Client: What surface of the target does this binder cover?

Consultant: In the model, it lies across a strand and its adjoining loop, several helices, and a loop bearing leucine, proline and phenylalanine. Charged side chains are scattered around these patches. The target is a Clostridium multifunctional tRNA nucleotidyl transferase/2'3'-cyclic phosphodiesterase/2'nucleotidase/phosphatase. Every structure and binding outcome here is computed, not measured.

Client: The target sequence is: MEKNKLREIQKELIICEKPSSYLEEIKDSLRNTPLDALLILQNTEQNLKYHPEGNVWNHVMQVIDTAAKVKEFANDKESLMMGALLHDVGKGPTTKKNKQGRWISYNHDVEGVKLAEKILDYYNYENDEKSKILNLIKYHMHHLYIIQDLPFAKTKEMIKDVDLNDMILLFISDRLGRGQLEDNKKAKEIEDIKKVISILEENYNLDLKNIKEKVKKIEKII

The starting minibinder, 84 residues long, is: VIELIEELLASVEYEPDDDRNSDYQFYTSYHFSLAMNEAIDAYNNGDTDRFDAVIADLKKAYNYLRSQGFTWETIIAIWEEMNE

This is the structural model for those sequences.
């Protein structure tokens, strides 16, 4: 029973139209389990200018609801929804105020992968299933690095490690899970994702026609 | 070595940019600090090719961080904090 908790949550994330309502309903049952890592996010502050939704838990709830709207386009719905659930778990242990009073999370993706792995191991996730989820978490910020041409992007590694279809769906989910976005800002975020797809096609000689068609359909739903 | 790196980065041009993701700023700050350590190591070992490659990465990251209002003093304070 206890070791099945995350599997039960995973099944509900696949079924639910609004997983945030389910997660709020079961929230107290996460206490005194490794899933306390998600509850800590309720007290993890963010910069309100960039995250008007407030704390990290609120962000994750909006991301997972967006992922639920697009999960029918996923090649692996389980990996997408689990990636959305766990993608920012590293912010709990890494968020602090710096000397200038700004909220910072310097290495939350690295710490997030480590923490997510411990959670997944506790609940007996193994092999390809675990790797798919962890790689989505590992690369969940990479769209920003690609579009702004920053150093430190590991784009060749990402292409090898992830299913780009599902990675792009998580990018969309994460970008739109930022508070009450106006329609023009939603459109801007989608256009940025289209640019990421174009850069991947051109610079890495990839055929992403199927993903581009999915994004066109998603644009009508979101 | 730090003074040399500062001098090499002093020529980096930037323009203020008013809309940035805080996770992005922090990811870039973190990796800047790791690259600083890599540059210092390359310098101390006389590895000129590695040093030059890392400096090129530092310049791009510095351009971004300066556009976000990070001063060299702030960047170095982050690097020092990460090496505690």
């Amino acid at each position: 029973m206890e070791k099945n908790k995350l599997r039960e949550i995973q099944k509900e994330l696949i079924i639910c139209e609004k997983p945030s309502s389910y997660l709020e309903e079961i929230k107290d049952s996460l206490r005194n389990t490794p899933l306390d890592a998600l509850l800590i996010l309720q007290n993890t502050e963010q910069n309100l200018k960039y995250h008007p939704e407030g704390n990290v838990w609120n962000h994750v709830m909006q991301v997972i609801d967006t992922a639920a709207k697009v999960k029918e386009f996923a090649n692996d719905k389980e990996s997408l929804m689990m990636g959305a659930l766990l993608h920012d778990v590293g912010k709990g242990p890494t968020t602090k105020k710096n000397k200038q009073g700004r909220w910072i999370s310097y290495n939350h993706d690295v710490e997030g992968v480590k923490l997510a792995e411990k959670i997944l191991d506790y609940y007996n996730y193994e092999n390809d299933e675990k790797s798919k989820i962890l790689n989505l978490i590992k690369y969940h910020m990479h769209h920003l690095y690609i579009i702004q041409d920053l150093p430190f992007a590991k784009t060749k590694e990402m292409i090898k490690d992830v299913d780009l279809n599902d990675m792009i769906l998580l990018f969309i989910s994460d970008r739109l899970g930022r508070g009450q976005l106006e329609d023009n800002k939603k459109a801007k975020e989608i256009e940025d994702i289209k640019k990421v797809i174009s850069i991947l096609e051109e610079n890495y000689n990839l055929d992403l026609k199927n993903i581009k068609e999915k994004v066109k359909k998603i644009e009508k739903i979101i | 070595v730090i003074e040399l790196i500062e001098e090499l980065l002093a020529s980096v041009e930037y323009e203020p940019d008013d809309d940035r993701n805080s996770d992005y700023q922090f990811y870039t700050s973190y990796h800047f600090s790791l690259a600083m350590n890599e540059a210092i190591d390359a310098y101390n070992n006389g590895d000129t090719d590695r040093f030059d490659a890392v400096i090129a990465d530092l310049k791009k990251a510095y351009n971004y961080l300066r556009s976000q209002g990070f001063t060299w003093e702030t960047i170095i304070a982050i690097w020092e904090e990460m090496n505690e």

Each variant is compared with the best design so far, the incumbent. How does Gln68Phe + Ile78Val, in binder helices 3 and 4, fare?

Consultant: It ranks worse, so the start remains the incumbent. Gln68 only grazes target Arg102, while Ile78 rests against target Tyr106. The shorter valine may cover that ring less well, but the variant cannot be placed reliably on the target, and neither mutation can be blamed alone.

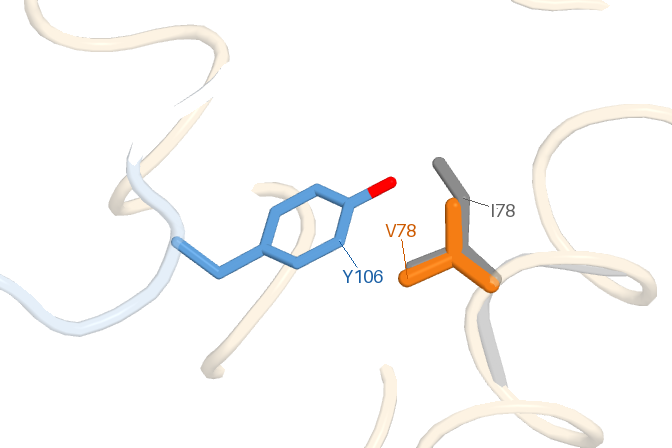
Ile78Val is overlaid on the incumbent's pose beside target Tyr106, with the old side chain gray, the new one orange and the target blue. The close-ups each come from a single predicted structure, whose polar contacts are dashed; some don't hold up in repeat predictions, and the text doesn't count them.

Client: What about Tyr27Thr, in helix 2?

Consultant: The predicted effect is negative, and tyrosine stays. Its ring lies against target Asp109, Met141 and Tyr145. Threonine probably cannot reach as far and is less suited to a helix, though there is no dependable bound arrangement to confirm this.

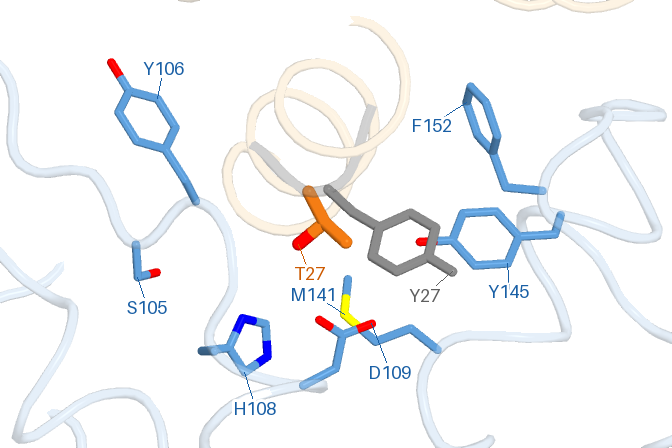
Tyr27Thr is shown with target Asp109, Met141 and Tyr145.

Client: And Arg20Pro, in the loop before helix 2?

Consultant: That ranks lower and is dropped. Arg20 hardly meets target Tyr50, and the variant's placement is uncertain, so contacts do not explain the result. Proline may restrict the loop's backbone unfavorably.

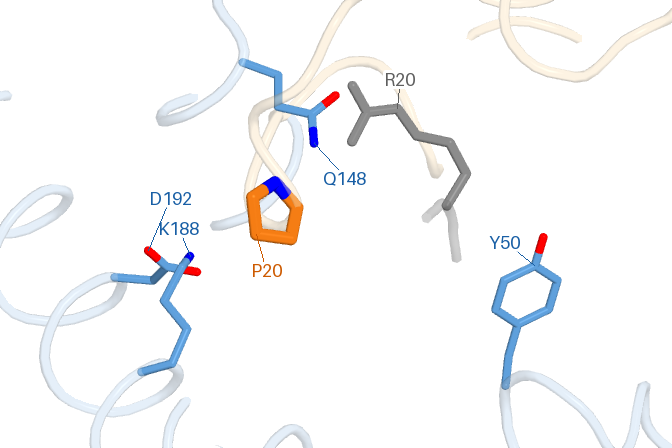
Arg20Pro is overlaid on the incumbent's pose near target Tyr50, Lys188 and Asp192.

Client: What does Phe70Trp do, in the loop after helix 3?

Consultant: It is predicted to destabilize the complex, so Phe70 remains. The phenylalanine only brushes target Arg102, and the variant has no trustworthy docked position. The larger ring might disturb the binder's own packing, but the contacts offer no explanation.

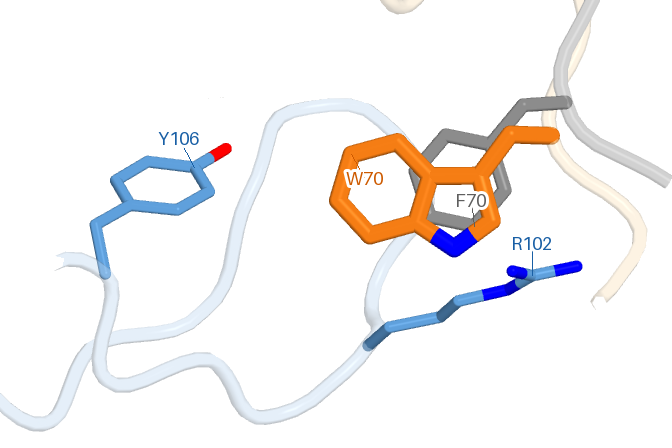
Phe70Trp is overlaid on the incumbent's pose near target Arg102 and Tyr106.

Client: How about Phe26Asn, in helix 2?

Consultant: The modelled interaction gets stronger, making this the incumbent. Phenylalanine lies along target Trp103, Ile104, Ser105 and Tyr106. Asparagine still touches Ile104 and Tyr106, and adds hydrogen bonds to target Arg102 and the Trp103 backbone. An amide plausibly suits this strand's available backbone groups, though it need not be the only solution. Elsewhere, binder Arg20 gains a salt bridge to target Asp192 while approaching the like charges of Arg175 and Lys188.

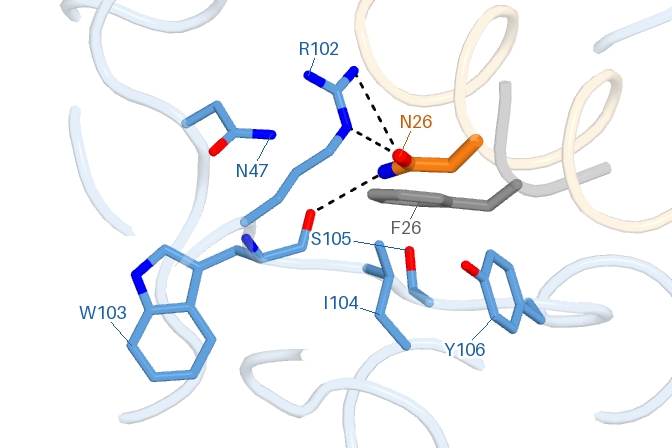
Phe26Asn is shown along target Arg102 through Tyr106.

Client: What happens with Ala61Met, in helix 3?

Consultant: It ranks higher and is carried forward. Alanine reaches only target Phe152, whereas methionine also meets Pro151. The longer, flexible side chain probably covers this hydrophobic loop more fully. Binder Thr28 now touches Phe152 too, and binder Tyr27 gains a hydrogen bond to target Asp109.

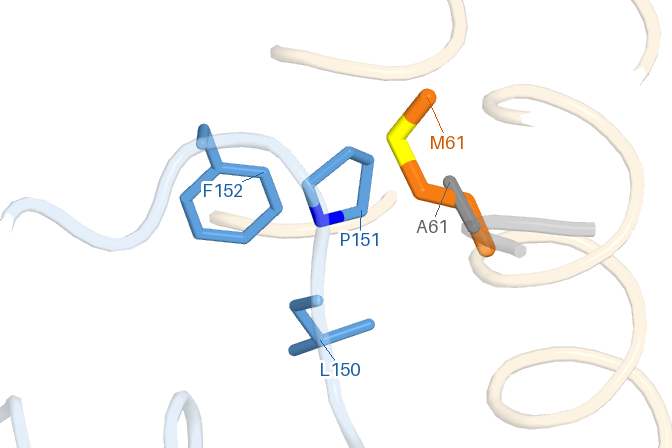
Ala61Met is shown with target Leu150, Pro151 and Phe152.

Client: And Asn63Arg, on the same helix?

Consultant: This mutation is predicted to stabilize the complex and joins the incumbent. Asparagine has no lasting contact with the target, but arginine donates a hydrogen bond to the backbone of target Gln148, so reach seems to matter. The binder's loop also changes partners: Asp19 pairs with target Arg175, and Arg20 leaves its charged neighbors for target Tyr50.

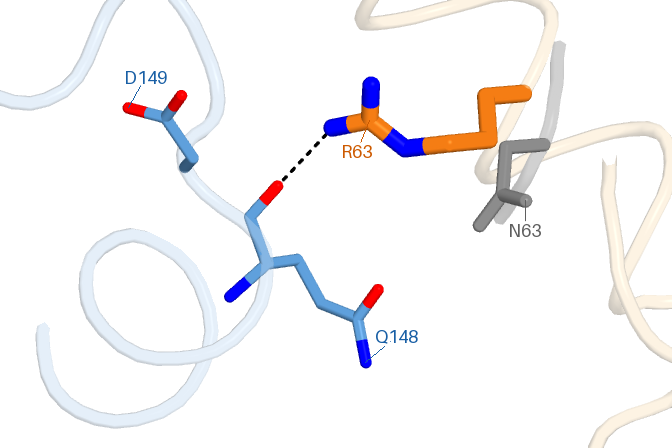
Asn63Arg is shown beside target Gln148 and Asp149.

Client: What comes of Glu81Asp, in helix 4?

Consultant: The ranking is essentially unchanged, so glutamate stays. It touches target Asn98 and Lys99 and hydrogen-bonds to the Lys99 backbone. The shorter aspartate merely rests against Lys99, which suggests that the lost contacts contribute little.

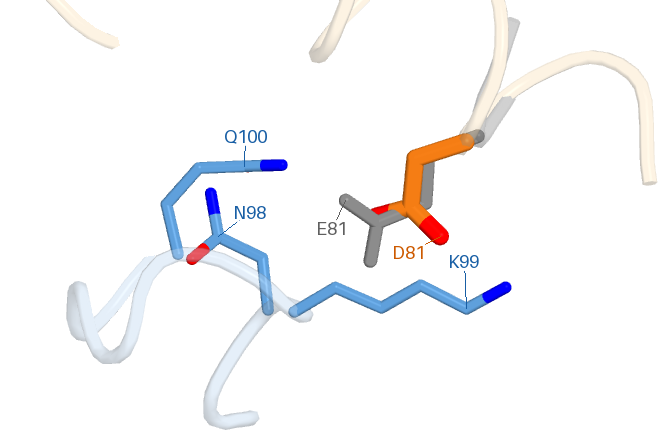
Glu81Asp is shown with target Asn98, Lys99 and Gln100.

Client: How does Tyr24Leu, in helix 2, compare?

Consultant: It ranks better and becomes the incumbent. Tyrosine contacts target Met141, His143, Leu144 and Tyr145, with a hydrogen bond to His143. Leucine gives up that bond and settles among Leu144, Tyr145 and Leu150. A compact nonpolar side chain may fit this greasy patch more comfortably. Binder Arg63 also gains a hydrogen bond to the side chain of target Gln148.

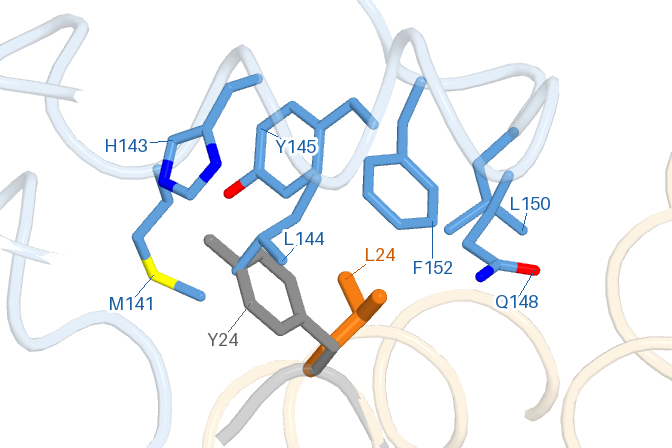
Tyr24Leu is shown among target Met141, His143, Leu144, Tyr145 and Leu150.

Client: What about Asn26Trp?

Consultant: It ranks about level, and asparagine is kept. Tryptophan loses the hydrogen bond to the backbone of target Trp103 but leans on Arg102 as well as Ile104 and Tyr106. Broader packing may make up for that bond, so phenylalanine's poorer showing cannot simply reflect bulk or aromaticity.

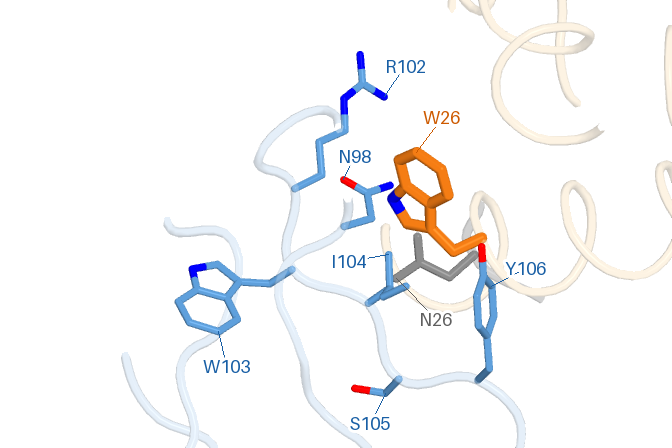
Asn26Trp is shown with target Arg102, Trp103, Ile104 and Tyr106.

Client: And Tyr27Glu + Thr74Gln, in helices 2 and 4?

Consultant: The predicted effect is positive, and both mutations are carried forward. Tyr27 hydrogen-bonds to target Asp109 and touches Tyr145. Glutamate instead accepts a hydrogen bond from the backbone of target Asn107 and contacts Met141, despite sitting near the negative Asp109. It may offer a polar reach that threonine lacks, although the surrounding design differs too. Binder Ser22 and Gln25 also gain contacts with target Arg102. Position 74 only skims target Gln100 with either side chain, but neither mutation can take sole credit.

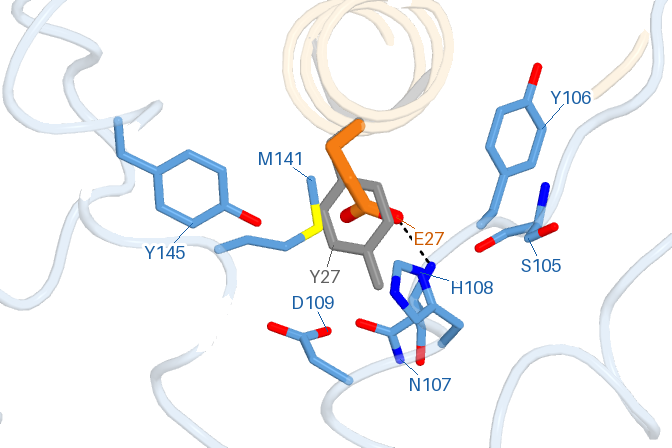
Tyr27Glu is shown with target Asn107, Asp109, Met141 and Tyr145.

Client: What does Arg20Phe do in the loop?

Consultant: The modelled interaction holds steady, so Arg20 stays. Both side chains lie against target Tyr50. The positive charge appears dispensable, consistent with proline's problem lying in the backbone.

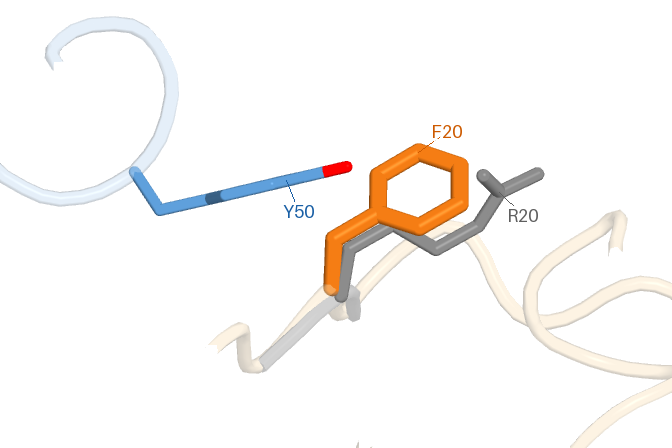
Arg20Phe is shown beside target Tyr50.

Client: How about Gln25Glu, in helix 2?

Consultant: The predicted effect is neutral, and glutamine remains. Its hydrogen bond and packing with target Arg102 give way to a salt bridge with the same residue. The cost of stripping water from the charges may cancel their attraction.

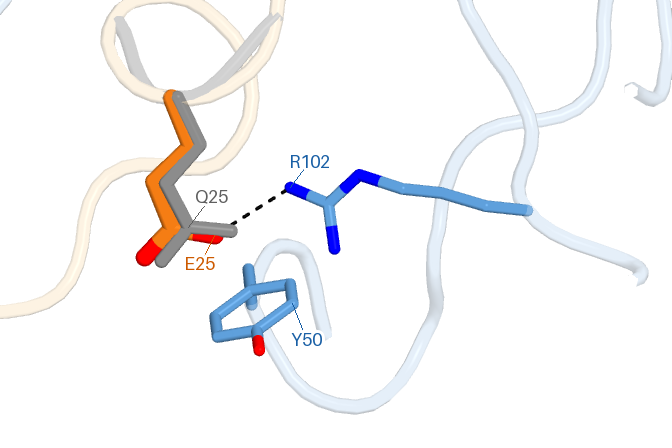
Gln25Glu is shown with target Tyr50 and Arg102.

Client: And its neighbor, Asn26Asp?

Consultant: It ranks much the same, leaving the incumbent in place. Aspartate forms a salt bridge with target Arg102 and trades the backbone hydrogen bond at Trp103 for one at Ser105. Contact with Ile104 and Tyr106 persists, so these look like comparable ways to hold the strand.

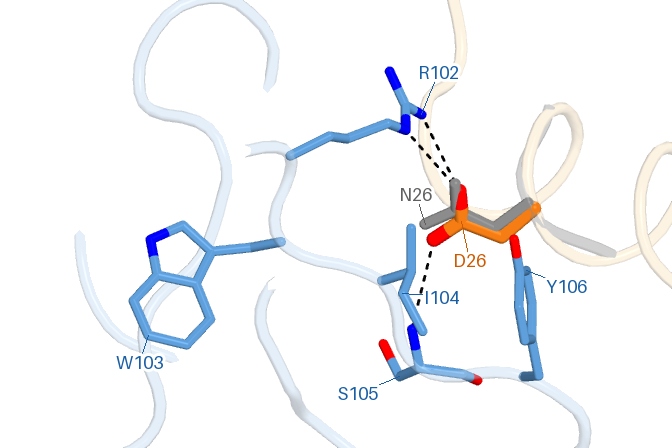
Asn26Asp is shown along target Arg102 through Tyr106.

Client: What happens with Asn21Asp, just before helix 2?

Consultant: Predicted stability hardly moves, and the mutation is not adopted. Both residues touch target Leu144, and aspartate adds salt bridges to Arg175 and Arg178. The contacts do not explain why this brings no benefit.

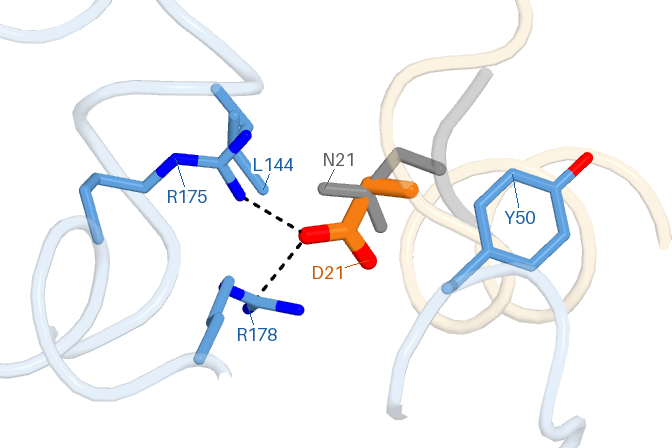
Asn21Asp is shown with target Leu144, Arg175 and Arg178.

Client: Which design ranks best overall?

Consultant: The one carrying Tyr24Leu + Phe26Asn + Tyr27Glu + Ala61Met + Asn63Arg + Thr74Gln. It ranks far better than the start, and its interface is predicted with confidence.

Its sequence is: VIELIEELLASVEYEPDDDRNSDLQNETSYHFSLAMNEAIDAYNNGDTDRFDAVIADLKKMYRYLRSQGFTWEQIIAIWEEMNE

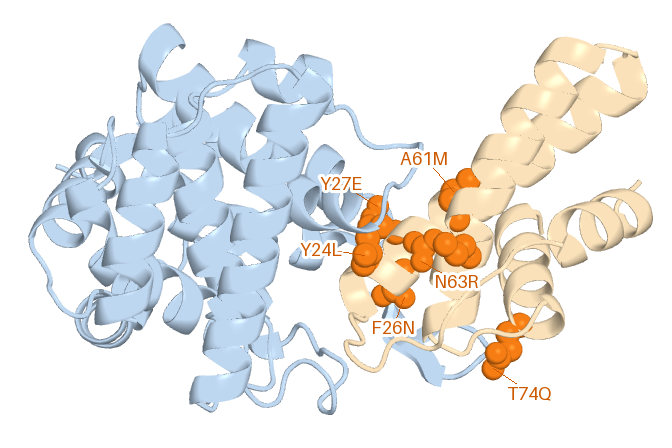
The whole final complex is shown with the target pale blue, the binder pale orange and side chains that differ from the start as orange spheres.

Client: So what does this target want from a binder?

Consultant: The predictions favor an interface carried by helices 2 and 3. On helix 2, they prefer a compact hydrophobic residue at 24, against target Leu144, Tyr145 and Leu150. Position 26 does best engaging target Arg102 or the nearby backbone while covering Ile104 and Tyr106, with asparagine, aspartate and tryptophan ranking alike. At 27, a long side chain able to hydrogen-bond seems preferred, with glutamate supported only alongside Gln74.

On helix 3, the models favor a flexible hydrophobic residue at 61, over target Pro151 and Phe152, and a long hydrogen-bond donor at 63, reaching target Gln148. Binder Asp23, Tyr30 and His31 also meet target Lys91, Tyr106 and Phe152, respectively, though no variant tests them.

The predictions argue against proline at 20, phenylalanine at 26, threonine at 27, tryptophan at 70, and Gln68Phe + Ile78Val together. Extra salt bridges from positions 21, 25 or 26 bring no predicted gain, whereas fitted hydrophobic packing and hydrogen bonds to the target's backbone recur in the variants that rank higher.